Designing a nanobody against a Holdemanella SIS domain-containing protein

The nanobody covers a patch of this Holdemanella SIS domain-containing protein made up of the N-terminal strand and loop, the helix that follows, and a second strand with its neighbouring loops.

Target sequence: MTIRNINVEQLNVILSLIQNAKHVLVCAVGNTIPVVLDCMFKFNEIGISTFTSTIWENQASYALGLDSNDVVIAISNSGESSQVLAVFREMKKRHVHTIGITNTLEDSQDQISQCEELYASLKV

Starting binder: EVQLVESGGGLVQPGGSLRLSCAASGFDFSNPWMYWVRQAPGKGLEWVSEIFRDDSLKKYADSVEGRFTISRDNAKNTLYLQMNSLRPEDTAVYYCAKLVGITLNWGPELDSRGQGTLVTVSS

Every structure here is modelled, and every binding outcome is a prediction drawn from those models, not a measurement. Numbering is sequential along each chain, not an antibody scheme, and residues are the binder's unless marked as the target's.

At the start, CDR3 pairs its backbone with both target strands, CDR1 and CDR2 meet the helix, and framework residues lie against the N-terminal segment. Each design is made from, and compared with, the best so far, called the template.

1. Q: With W to M at position 33 and S to Y at position 112, does the binder hold more tightly? A: No; predicted binding is weaker. In CDR1, M33 keeps tryptophan's contact with target V13 but loses its packing and hydrogen bond to target S16. R53 also loses its hydrogen bond to target N20. These losses may outweigh the new packing of CDR3's Y112 against target M1 and I3.

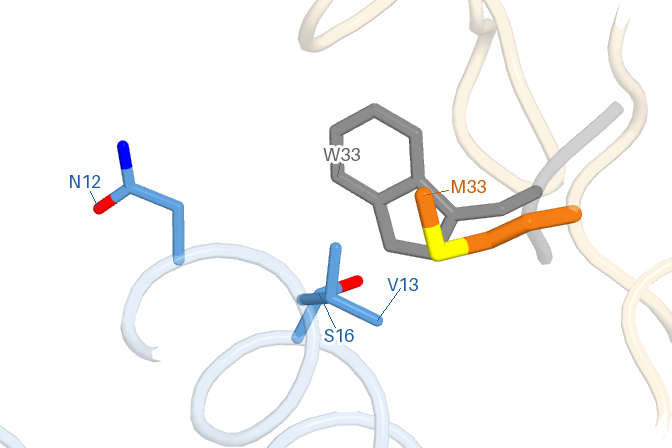
W to M at position 33, old side chain gray and new orange, with target N12, V13 and S16 in blue. Each close-up shows one of several predicted models, with close polar atoms joined by dashes; a bond that most other predictions lack is treated as absent in the text.

2. Q: Judge V to Q at position 100 with W to G at position 106: does binding drop? A: No, it is predicted to climb, and this becomes the template. In CDR3, Q100 keeps valine's contacts with target K92 and T98 and adds a hydrogen bond to the backbone of target V96. Position 106 only grazes the target with either residue. Either mutation could contribute.

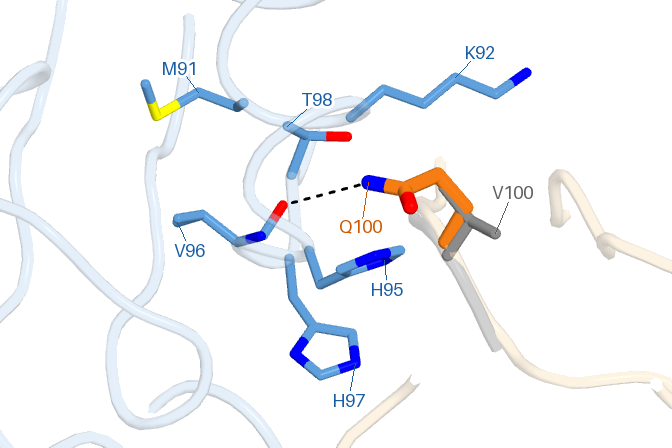
V to Q at position 100, with target K92, V96 and T98.

3. Q: How do W to I at position 33 and L to N at position 104 affect binding strength? A: Predicted strength falls sharply. W33 lies along the target helix, while CDR3's L104 touches target I14 and Q114. With both replaced, the binder sits differently, with I33 against target S61 and L64, perhaps for want of those hydrophobic anchors.

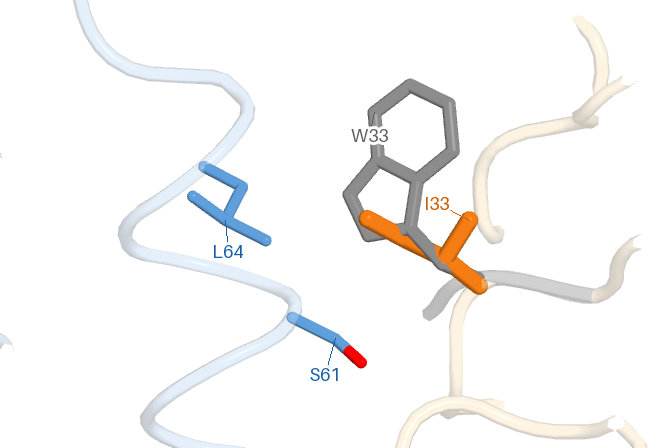
W to I at position 33, with target S61 and L64 and the template overlaid on this design's pose.

4. Q: Is R to L at position 53 likely to make the binder stickier? A: No, it is expected to be less sticky. In CDR2, R53 rests against target N20, whereas leucine finds no steady partner, and F52 also loses target N20. A long polar side chain seems better suited to this polar edge.

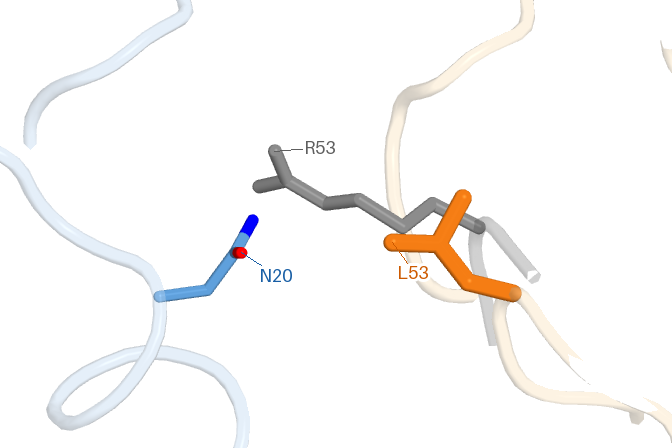
R to L at position 53, with target N20.

5. Q: D to F at position 111 and S to I at position 112: good or bad for binding? A: Bad; predicted binding drops steeply. At the end of the template's CDR3, D111 grazes target M1, while S112 bonds to its backbone and touches target I3. The more hydrophobic design cannot be placed reliably, so contacts offer no explanation.

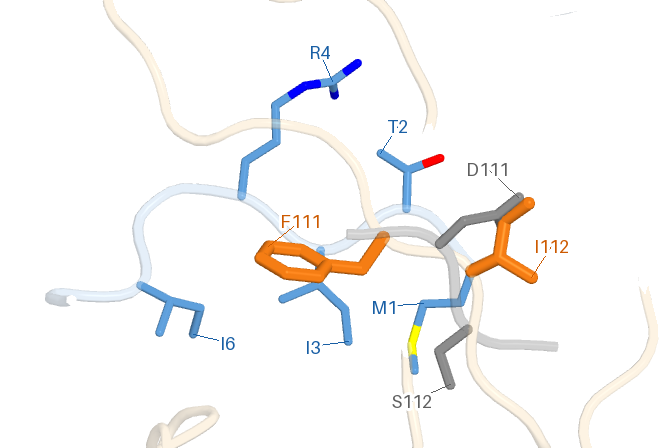
D to F at position 111 and S to I at position 112, overlaid on the template's pose, with target M1 and I3.

6. Q: Does T to Y at position 103 give tighter binding? A: Yes, modelled binding is tighter, and the mutation joins the template. This CDR3 residue keeps its contact with target G100 and now reaches target F88, suggesting useful packing between aromatic rings. Nearby, L104 gains target I101, and N105 trades a hydrogen bond with target Q10 for one with target T102.

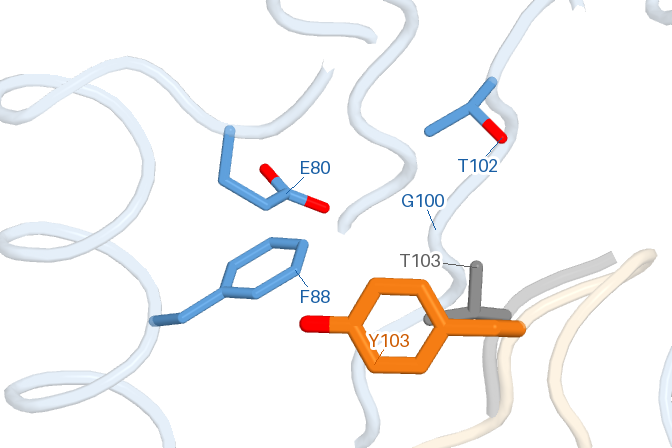
T to Y at position 103, with target F88, G100 and T102.

7. Q: Judge I to V at position 102 with P to I at position 108: does binding drop? A: No, it is predicted to hold steady, and the template stays. In CDR3, the shorter V102 keeps its backbone bonds but loses target I99. I108 gives up target V8 but gains a backbone bond with target I3. Gains and losses may cancel.

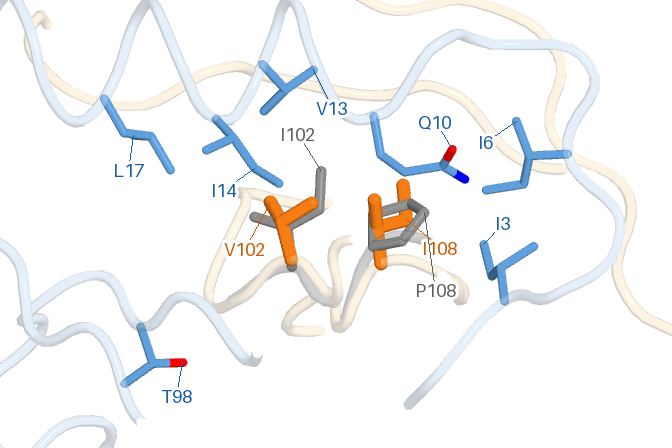
I to V at position 102 and P to I at position 108, with target I3, I6, Q10 and I14.

8. Q: What do F to K at position 52 and G to S at position 101 do to binding strength? A: Computed strength decreases greatly. CDR3's S101 adds a hydrogen bond to target T98, but CDR2's K52 loses the ring's contact with target S16, and W33 loses its hydrogen bond there. A disturbed grip on the helix is a plausible cause.

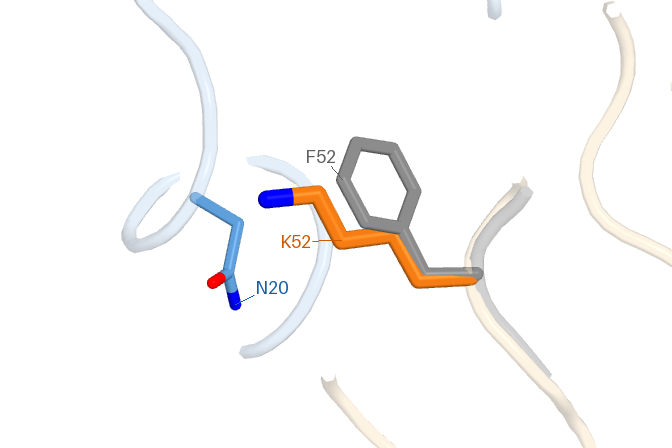
F to K at position 52, with target N20 and the template overlaid on this design's pose.

9. Q: Are K to H at position 59 and Q to N at position 100 likely to make the binder stickier? A: No, it is predicted to be far less sticky. The template has a salt bridge from CDR2's K59 to target E9 and a hydrogen bond from Q100 to target V96. Mostly neutral histidine and shorter asparagine might lose both, but no dependable complex emerges to show it.

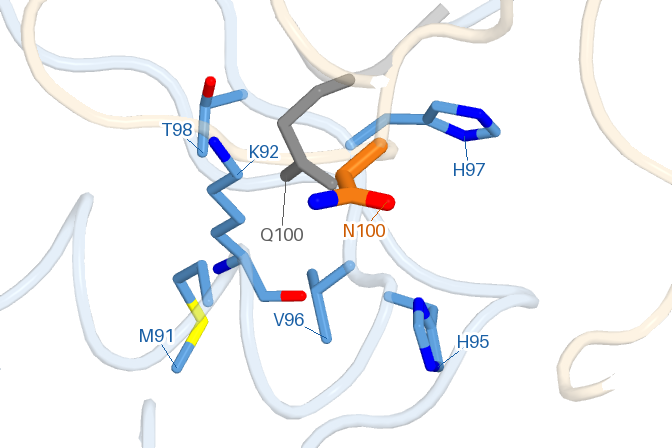
Q to N at position 100, overlaid on the template's pose, with target K92, V96 and T98.

10. Q: N to D at position 31 and L to N at position 99: good or bad for binding? A: Bad; expected affinity plunges. CDR1's N31 hydrogen-bonds to target S68 and N69, and CDR3's L99 nestles against target L17 and H97. The mutations remove a hydrogen-bond donor and a hydrophobic side chain. Either could matter, as the new binding position is uncertain.

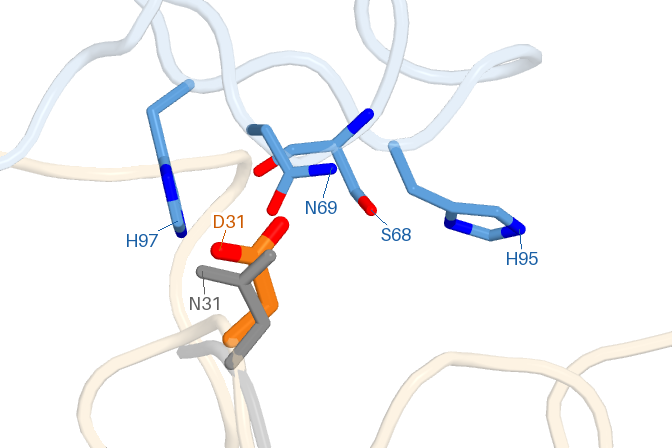
N to D at position 31, overlaid on the template's pose, with target S68 and N69.

11. Q: Does P to Y at position 32 tighten binding? A: No; modelled binding is weaker. Proline only brushes target H97, while tyrosine presses against target S68 and H97 and bonds to the backbone of target H95. However, N31 loses its bond to the backbone of target S68. Proline's rigidity may serve CDR1 better than the added contacts do.

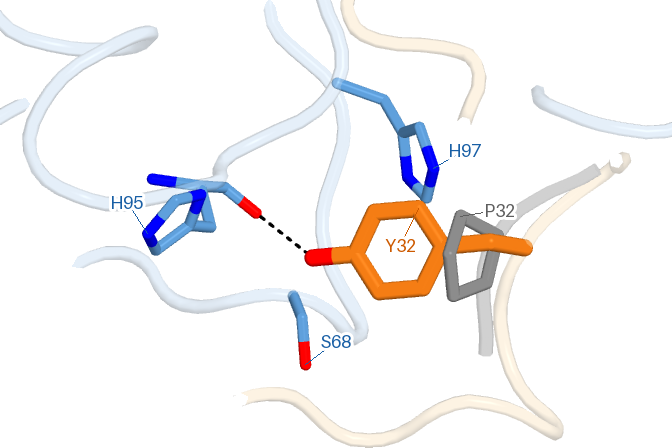
P to Y at position 32, with target S68, H95 and H97.

12. Q: Judge Y to S at position 103 with D to Q at position 111: does binding drop? A: Yes, predicted binding drops heavily. The binder changes pose, and S103 lacks tyrosine's contacts with target F88 and G100. Position 111 makes little contact either way. Losing the ring is a plausible cause given design 6, though the lost charge may also count.

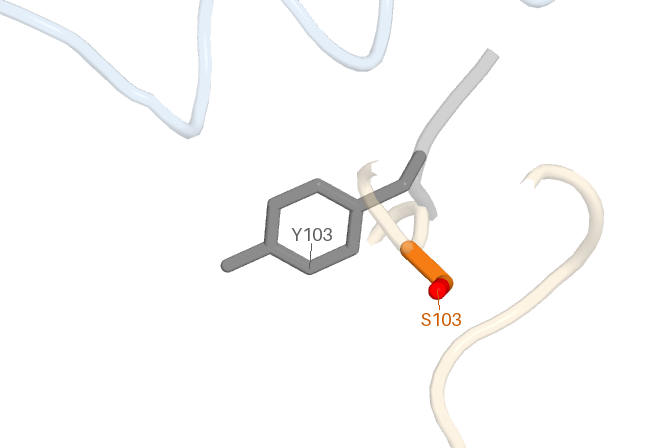
Y to S at position 103, with the template overlaid on this design's pose and no target residue drawn.

13. Q: How do L to N at position 99 and L to V at position 110 affect binding strength? A: Predicted strength falls greatly. In the template's CDR3, L99 covers target L17 and H97, and L110 both touches target I3 and pairs with its backbone. Reduced hydrophobic contact may be responsible, but the modelled complex is too uncertain to tell.

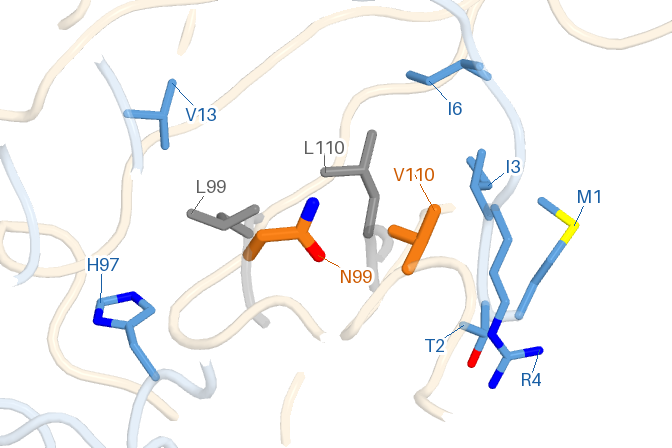
L to N at position 99 and L to V at position 110, overlaid on the template's pose, with target I3 and H97.

14. Q: Is P to I at position 108, on its own, likely to make the binder stickier? A: No, predicted binding is essentially unchanged, and the template stays. Unlike proline, isoleucine has a backbone NH, and a backbone bond with target I3 appears. Losing proline's packing against target I6 and V8 may offset it.

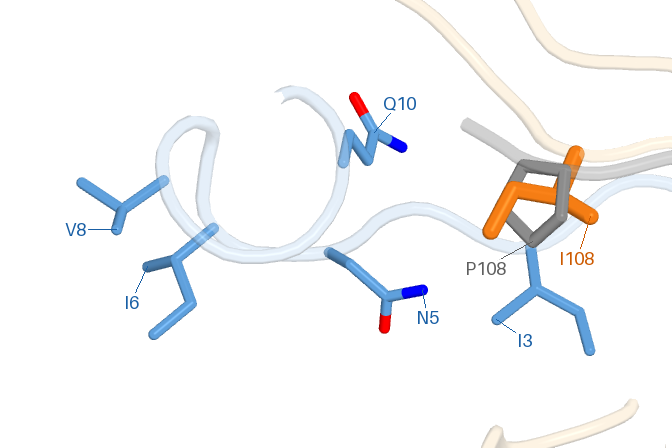
P to I at position 108, with target I3, I6 and V8.

15. Q: G to L at position 106 and E to H at position 109: good or bad for binding? A: Bad; computed binding drops sharply. In CDR3, G106 hardly meets the target, while E109 forms a salt bridge with target R4. Lost negative charge or lost loop flexibility could be responsible, but there is no reliable placement to judge from.

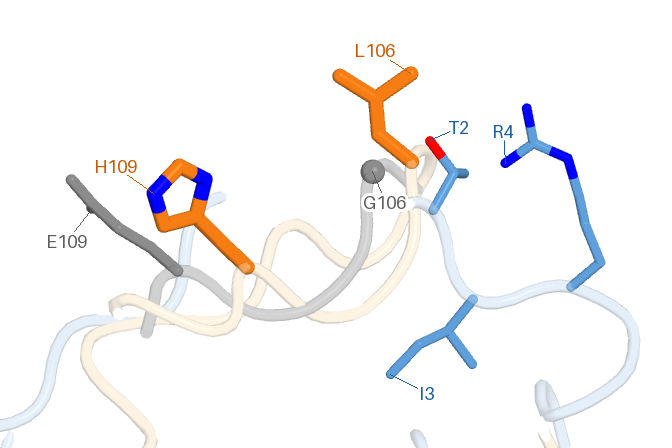
G to L at position 106 and E to H at position 109, with target T2, I3 and R4.

16. Q: With I to Y at position 102 and G to N at position 107, is binding tighter? A: No; it is predicted to be much weaker. Y102 keeps isoleucine's contacts except target I99, and CDR3 position 107 stays peripheral. The contacts do not explain so large a loss, though crowding or loop strain might.

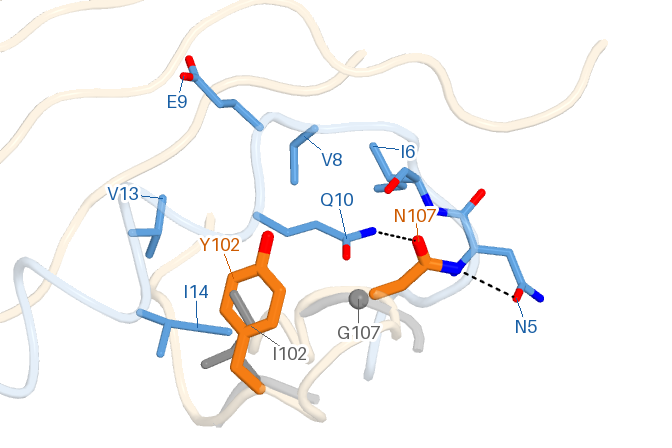
I to Y at position 102 and G to N at position 107, with target N5, Q10, V13 and I14.

17. Q: Judge G to S at position 101 with I to V at position 102: does binding drop? A: No, it is predicted to climb, and this becomes the template. Serine hydrogen-bonds to target T98, which glycine only skims. V102 loses target V13 but keeps its other contacts, while W33 loses its hydrogen bond to target S16. Designs 7 and 14 suggest valine is neutral, which points toward serine, but serine is not tested alone and does not rescue design 8.

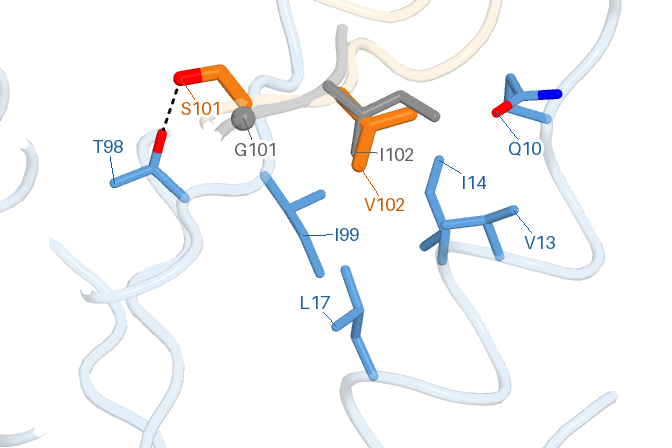
G to S at position 101 and I to V at position 102, with target V13, I14, T98 and I99.

18. Q: What do Y to T at position 103 and P to F at position 108 do to binding strength? A: Modelled strength decreases greatly. Position 103 touches target G100 with either residue. F108 leaves target V8 and gains target I3, N5 and V13. S101 loses its bond to target T98, and the salt bridge to target K92 passes from D111 to E109. Reversing design 6 may hurt, and the bulky F108 may shift CDR3.

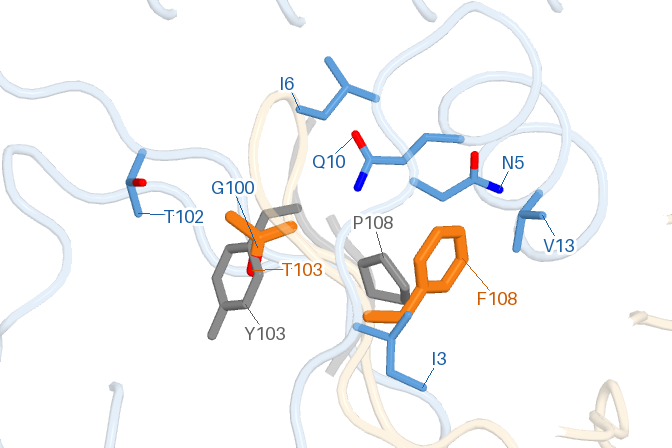
Y to T at position 103 and P to F at position 108, with target I3, Q10, V13 and G100.

Design 17 is the best overall, carrying Q100, S101, V102, Y103 and G106. Its interface is modelled with confidence, and its predicted binding is far better than the starting binder's.

Final binder: EVQLVESGGGLVQPGGSLRLSCAASGFDFSNPWMYWVRQAPGKGLEWVSEIFRDDSLKKYADSVEGRFTISRDNAKNTLYLQMNSLRPEDTAVYYCAKLQSVYLNGGPELDSRGQGTLVTVSS

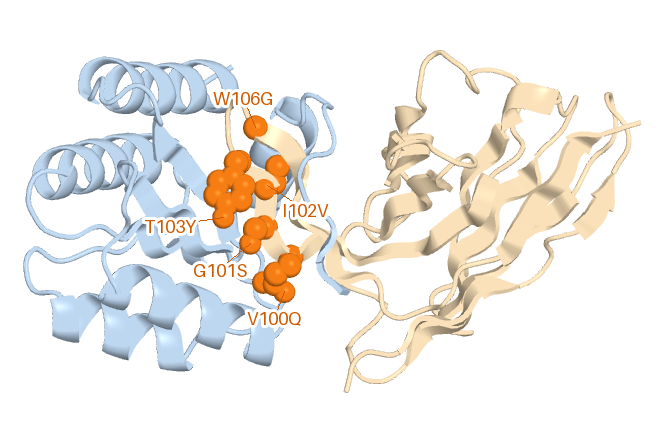
The whole final complex, target pale blue and binder pale orange, with side chains that differ from the start as orange spheres.

The predictions favor a CDR3 whose backbone pairs with target T98 and G100 through positions 100, 102 and 104, and with target I3 and M1 through positions 110 and 112. Along the first stretch they favor a long amide at 100, a small hydroxyl at 101, valine or isoleucine at 102, tyrosine at 103 and leucine at 104. Only the tyrosine's benefit is shown by a single mutation. Position 108 accepts proline or isoleucine.

Around this core, they favor keeping rigid P32 and long, polar R53. With less certainty, since the evidence comes from paired mutations, they also favor aromatic W33 and F52 on the helix, hydrophobic L99 and L110, hydrogen-bonding N31, and acidic E109 facing target R4. They argue against removing these anchors, and against bulky rings at 102, 108, 111 or 112, each of which appears only in a pair with weaker predicted binding.